Minibinder variants against a Sphingomonadales XRE family transcriptional regulator

The target is an XRE family transcriptional regulator from Sphingomonadales, possibly a single domain of it.

Target sequence: MTLLMVVEKHLRAKALSPSRFGRQVSGDPRFVFDLRRGREPRPATTARVLAYIAGAEAAIANARGANSDGDRI

Starting binder sequence: MSREERRRRHYRAIRRYLATIRRLRRIVRENPNDPRALRRVLRILARVARRIAAGIGQTDSRRILRLYIELFLIASNVATEAARALRRLQ

The two are predicted to dock like this:
């Protein structure tokens, strides 16, 4: 299992561009492309990326539900 | 605190998270029409995912790092199941 597998799942599920995601999570639009080339980030970077994905998934799920004027937080 | 003691703590945490994620998966599969249960599963998974990310930042072992990443993926898959079930109820 690699960080790339988690990132690719996230990009696919949210229809995100790799460069936009890289900029948002690390400030580097090449981050995903570097992962695809086999770069292995340090554990601190991995932790930050996974924390971002965990928070973004929760926030995006809530935002997508807002189109229905659904539940309040 | 010794390196081995830290590793044992990580393994214990990983076992506990896996058991929790498996229980949450059962809840989703047994309660696909219960929006309160599904939302509770999502809240707990969000907390577990944050703790997994924190554990990754605290280990220097590549084996433990890989286990945490695998856990994150399993949790993410359960969250996907719960979210899909919740959407079908809308």
């Amino acid at each position: 299992m690699t960080l790339l597998m988690v990132v690719e799942k996230h990009l696919r599920a949210k229809a995100l561009s790799p460069s936009r995601f890289g900029r948002q999570v690390s400030g580097d639009p090449r981050f995903v492309f570097d992962l695809r080339r086999g770069r292995e980030p340090r554990p601190a970077t991995t932790a930050r990326v996974l924390a971002y994905i965990a928070g973004a998934e929760a926030a995006i799920a809530n935002a997508r539900g807002a189109n229905s004027d659904g539940d309040r937080i | 605190m010794s390196r081995e003691e830290r590793r044992r703590r990580h393994y214990r945490a990983i076992r506990r998270y896996l058991a929790t994620i498996r229980r949450l998966r059962r809840i989703v599969r047994e309660n696909p029409n219960d929006p309160r249960a599904l939302r509770r599963v999502l809240r707990i998974l969000a907390r577990v995912a944050r703790r997994i990310a924190a554990g990754i930042g605290q280990t220097d072992s590549r084996r433990i790092l890989r286990l945490y990443i695998e856990l994150f993926l399993i949790a993410s898959n359960v969250a996907t199941e719960a979210a899909r079930a919740l959407r079908r109820l809308q």

All structures and binding outcomes here are computed predictions, not measurements.

Against the starting design, the T80E variant ties on predicted affinity. T80, on binder helix 3, hydrogen bonds to target K9, and glutamate makes a salt bridge to the same lysine. One polar contact seems about as useful as the other, and the starting design remains the incumbent, the best so far on which each new variant is built.

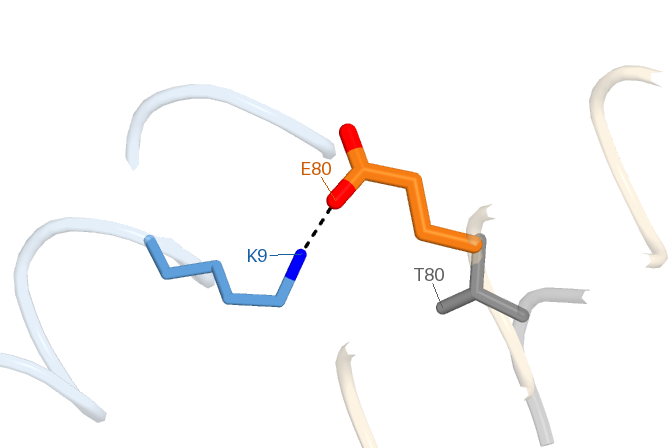
T80E beside target K9, with the old side chain in gray, the new one in orange and the target in blue. Throughout, dashed lines are the polar contacts of just the one model drawn; the text goes by what most predictions agree on, which may be fewer bonds.

With E70K introduced, the binder's predicted affinity for the target rises. This helix 3 position rests against target M1 whether it holds glutamate or lysine, so the contacts do not explain why reversing the charge helps. E70K is carried forward.

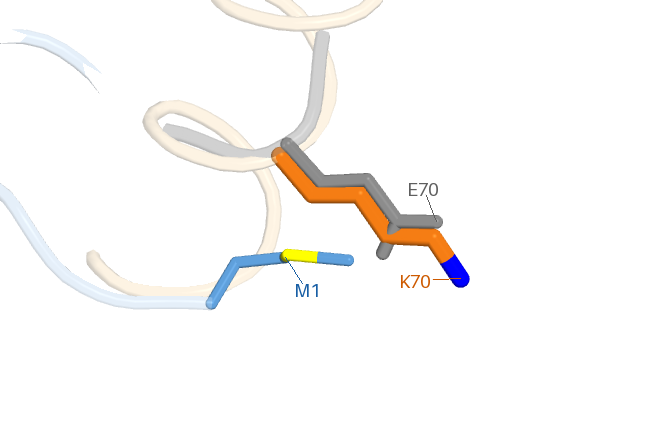
E70K beside target M1.

T80I is expected to leave the binder holding the target far less tightly. Isoleucine branches like threonine but has no hydroxyl to hydrogen bond with target K9, and no reliable bound structure emerges. Since glutamate is tolerated here, the position appears to need a polar partner for the lysine. T80 stays.

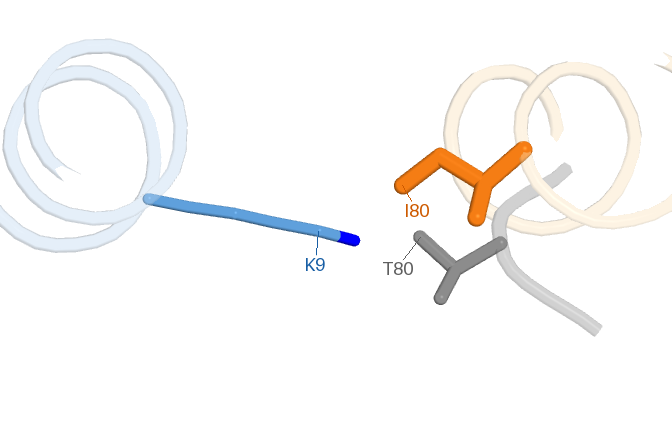
T80I beside target K9.

Against the incumbent, the L73E variant loses heavily on predicted affinity. L73, on binder helix 3, lies against target M1 and V6, whereas the glutamate variant cannot be placed on the target with confidence. Pressing a charge against these nonpolar side chains is probably costly, and the mutation is dropped.

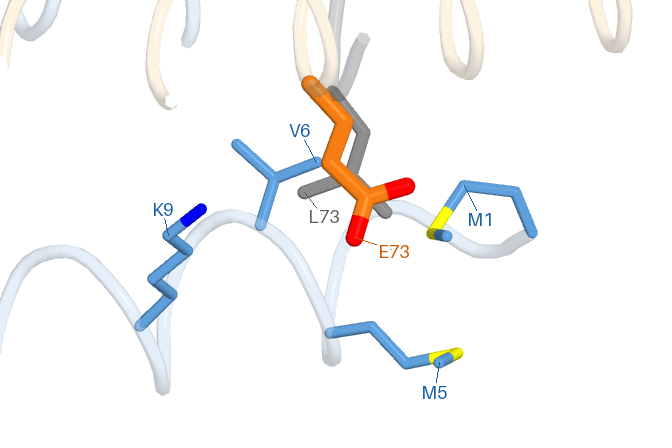
L73E with target M1, M5, V6 and K9.

With A49L, R50Q and R51Q introduced together on helix 2, modelled affinity rises. Binder A49 only grazes target A54, while the longer leucine packs against both A54 and E57. Binder R50 skims target A54 and A58, while glutamine settles onto A54. Position 51 makes no lasting target contact with either side chain. Elsewhere, binder I56 gains contact with target L50, and binder L73 with target M5. Closer packing around target A54 is a plausible cause, though no single mutation can be credited. All three enter the incumbent.

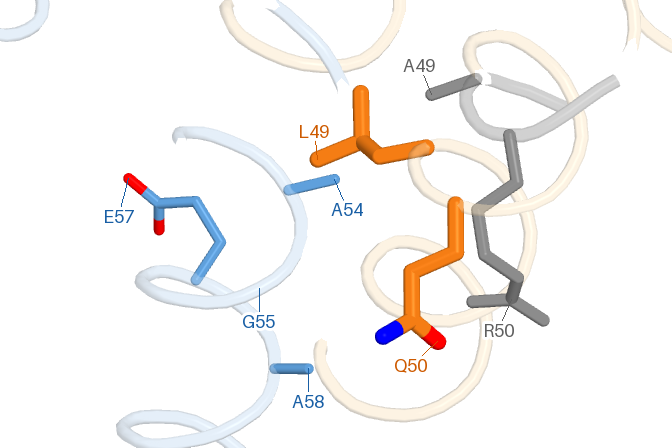
R50Q and A49L with target A54, G55, E57 and A58.

L42F and L86I together are predicted to leave the binder less tightly bound. On binder helix 2, L42 brushes target A61 and R64, and phenylalanine packs against both and also target I60. On helix 3, position 86 stays in marginal contact with target R64. However, binder L49 loses its contact with target A54, and binder I56 with target T46. The local gain may come at the expense of the fit further along helix 2. Neither mutation is kept.

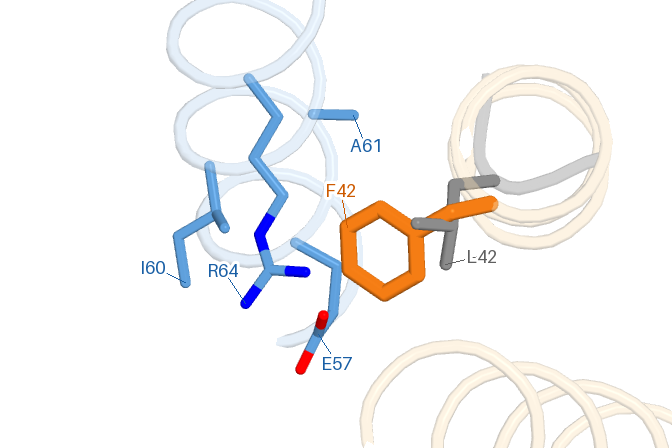
L42F with target E57, I60, A61 and R64.

The A83E variant ties with the incumbent on computed affinity. A83, on binder helix 3, hardly reaches target R64. Glutamate forms a salt bridge with that arginine but also sits near the negative charge of target E57, so attraction and repulsion may cancel. The incumbent is unchanged.

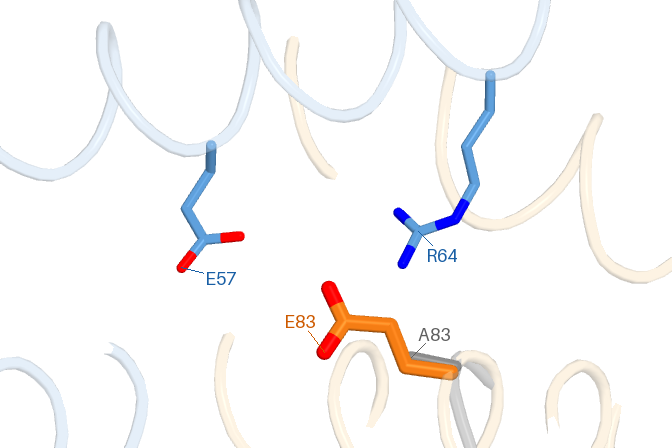
A83E with target E57 and R64.

With F72L and N77H introduced on helix 3, predicted affinity falls sharply. Binder F72 sits against a hydrophobic patch formed by target V6, L50, I53 and A54, while binder N77 only skims target K9. The variant has no dependable pose. A smaller leucine may fill that patch poorly, but the histidine could also contribute. Both mutations are discarded.

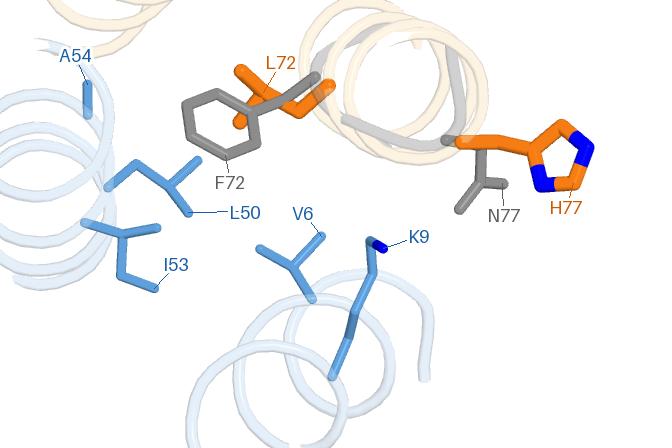
F72L and N77H laid onto the earlier design's pose, with target V6, K9, L50, I53 and A54.

R43V is expected to leave the binder holding the target about as tightly as before. R43, on binder helix 2, makes glancing contact with target A61, G65 and S68, and valine packs against A61 alone. The exchange appears roughly even, and R43 stays.

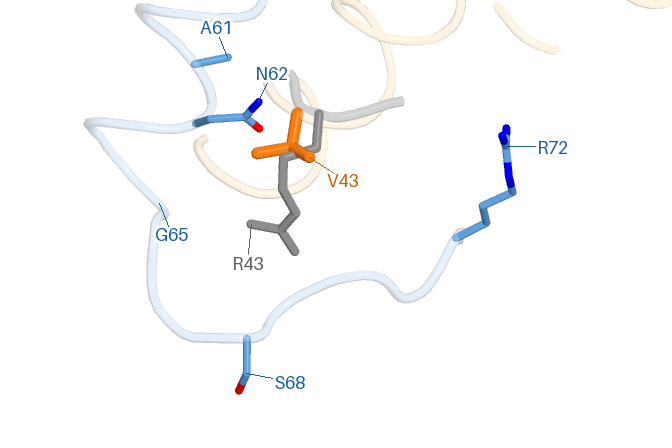
R43V with target A61, N62, G65, S68 and R72.

Against the incumbent, the variant with L42I and F72I loses by a wide margin on predicted affinity. Binder L42 lies lightly against target A61 and R64, and binder F72 covers target V6, L50, I53 and A54. The new contacts cannot be read because the complex is uncertain. Both variants that swap the ring at 72 for a smaller aliphatic side chain fare badly, which suggests that the ring matters, although neither isolates it. The incumbent stands.

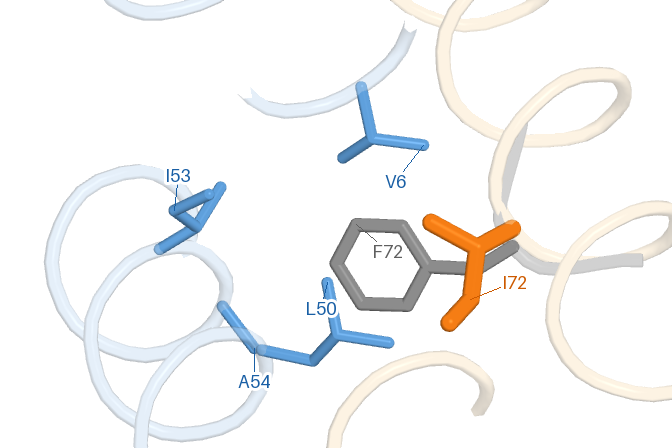
F72I laid onto the earlier design's pose, with target V6, L50, I53 and A54.

With L73M and A83E introduced on helix 3, computed affinity rises. Binder L73 contacts target M5 and V6, and methionine extends this to target M1 and K9. Binder I69 also gains contact with target M1. Binder E83, replacing an alanine that grazes target R64, again sits near target E57, this time without the salt bridge. Because A83E alone ties on the same background, L73M is the likelier source of the gain. Methionine is long and flexible and, unlike the glutamate tried here, nonpolar, which probably lets it spread over this surface. Both mutations are carried forward.

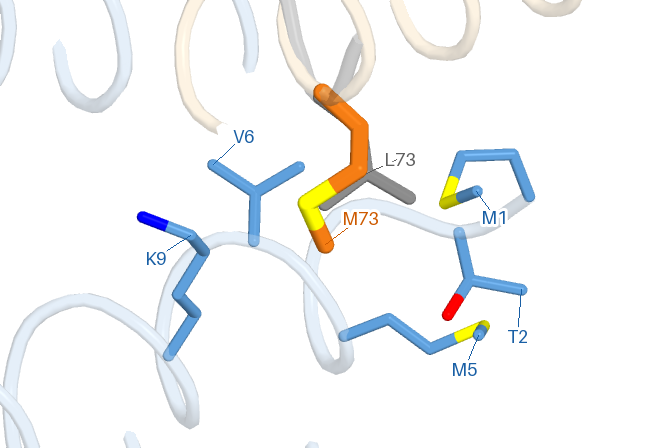
L73M with target M1, T2, M5, V6 and K9.

L49F and I69A together are predicted to leave the binder far less tightly bound. In the incumbent, L49 on helix 2 meets target A54 and E57, and I69 on helix 3 meets target M1, T2 and T46. The variant yields no trustworthy complex. The ring may crowd one site, the alanine may leave a gap at the other, or both. Neither is kept.

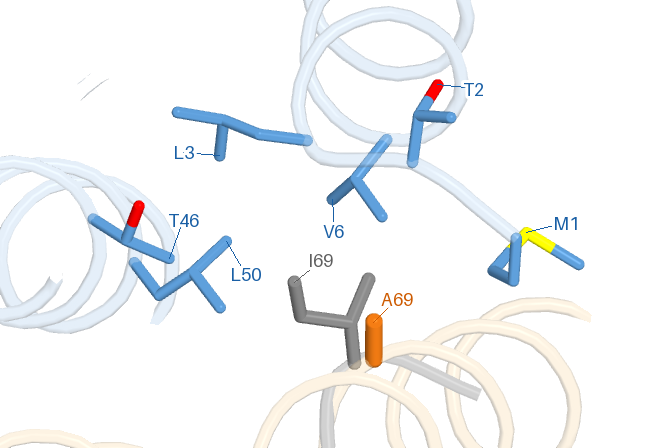
I69A laid onto the earlier design's pose, with target M1, T2, L3, V6, T46 and L50.

Against the incumbent, the Q50N variant loses heavily on modelled affinity. Q50, on binder helix 2, packs against target A54, whereas asparagine only brushes target A51, A54 and G55. The amide is retained on a side chain one carbon shorter, so reach seems to matter, though this modest change in contacts does not fully explain so large a loss. Q50 stays.

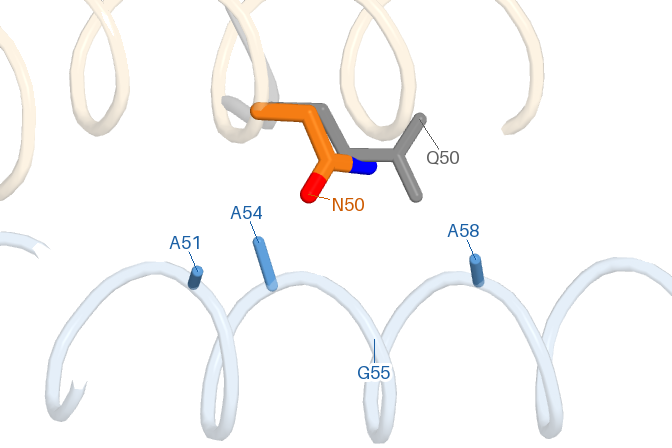
Q50N with target A51, A54, G55 and A58.

With I56A introduced, the binder's predicted affinity for the target rises. I56, on binder helix 2, lies against target T46, A47 and L50, while alanine keeps only faint contact with A47 and L50. Meanwhile L65, on binder helix 3, gains contact with target T46. Removing bulk from one helix may let its neighbour settle closer to the target. I56A joins the incumbent.

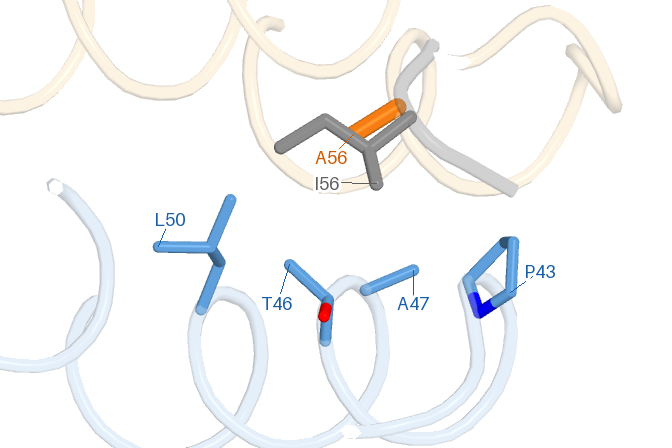
I56A with target P43, T46, A47 and L50.

A53W and L86W together are expected to leave the binder holding the target much more weakly. A53, on binder helix 2, sits directly against target L50 and A51, while binder L86 scarcely meets target R64. No convincing bound arrangement is found for the variant. Tryptophan probably cannot fit where the methyl group of A53 does, but its effect is not separated from that of L86W. Both are dropped.

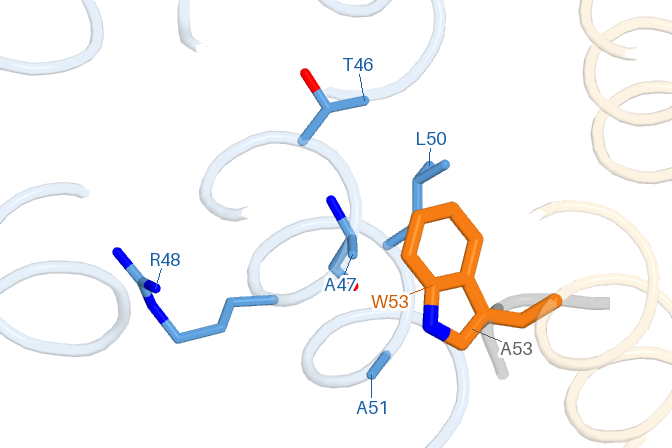
A53W with target T46, A47, R48, L50 and A51.

Against the incumbent, the variant with A53L, T80E and A82V loses by a large margin on predicted affinity. Beforehand, binder A53 rests on target L50 and A51, binder T80 hydrogen bonds to target K9, and binder A82 on helix 3 has no consistent target contact. The variant's pose is too uncertain to interpret. T80E ties on the starting design, and this is another loss involving a larger residue at 53, so crowding there is a reasonable but unproven explanation. None of the three is kept.

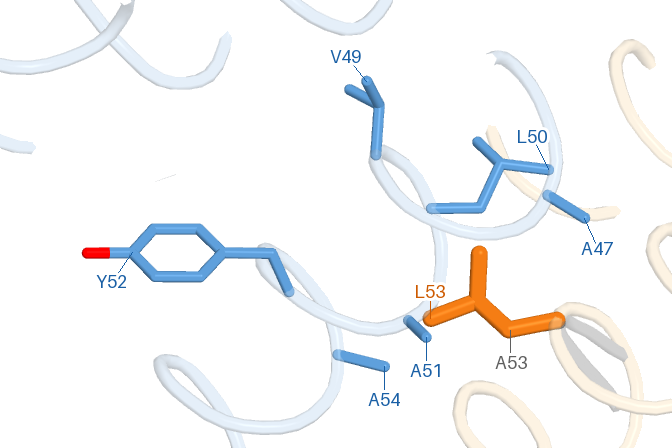
A53L laid onto the earlier design's pose, with target A47, V49, L50, A51, Y52 and A54.

With A46V introduced on helix 2, modelled affinity holds about steady. Alanine and valine both rest against target A58. Binder R39 loses contact with target R64, and binder L49 with target A54, at no evident net cost. The extra bulk seems to bring no advantage, and A46 stays.

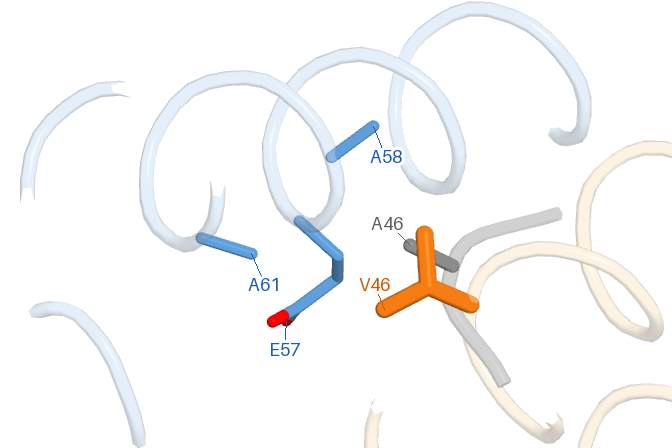
A46V with target E57, A58 and A61.

The best design overall carries A49L, R50Q, R51Q, I56A, E70K, L73M and A83E. It is predicted to bind far more tightly than the starting design, and its interface is modelled with confidence.

Final binder sequence: MSREERRRRHYRAIRRYLATIRRLRRIVRENPNDPRALRRVLRILARVLQQIAAGAGQTDSRRILRLYIKLFMIASNVATEAERALRRLQ

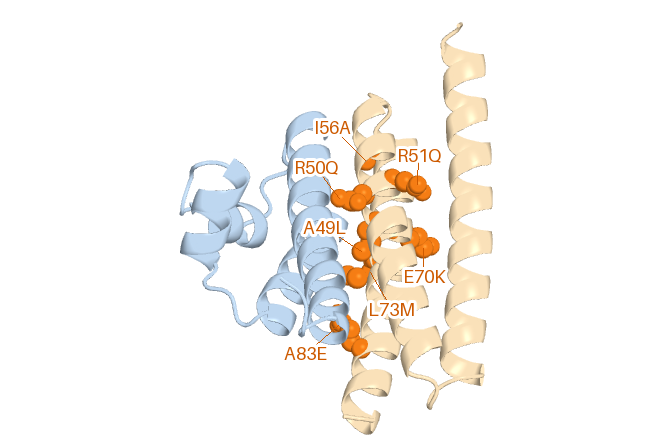
The whole final complex, with the target in pale blue, the binder in pale orange and the side chains that differ from the start as orange spheres.

The predictions favor a binder that presents a mostly nonpolar face from helices 2 and 3. On helix 3, that means an aromatic F72 against target V6, L50, I53 and A54, and a flexible, nonpolar M73 against target M5, V6 and K9. Binder I69 extends this face to target T2, L3 and T46, and binder L65 to target P43 and T46. On helix 2, the favored combination is L49 and Q50, long enough to reach target A54, with small alanines at 53 and 56 facing the target helix around L50. The preferences at 49, 53, 69 and 72 rest on variants with several mutations and are less certain.

Polar contacts flank this face. Binder S76 and T80 hydrogen bond to target K9, with glutamate a comparable option at 80 in the starting design, and binder R62 forms a salt bridge with target E40. Lysine is favored over glutamate at 70, for no reason visible in the contacts. The predictions argue against a negative charge at 73, a purely hydrophobic side chain at 80 and a shorter amide at 50, and probably against adding bulk at 53 or removing the ring at 72. Added contacts around target A61 and R64 bring no predicted gain in the variants tried.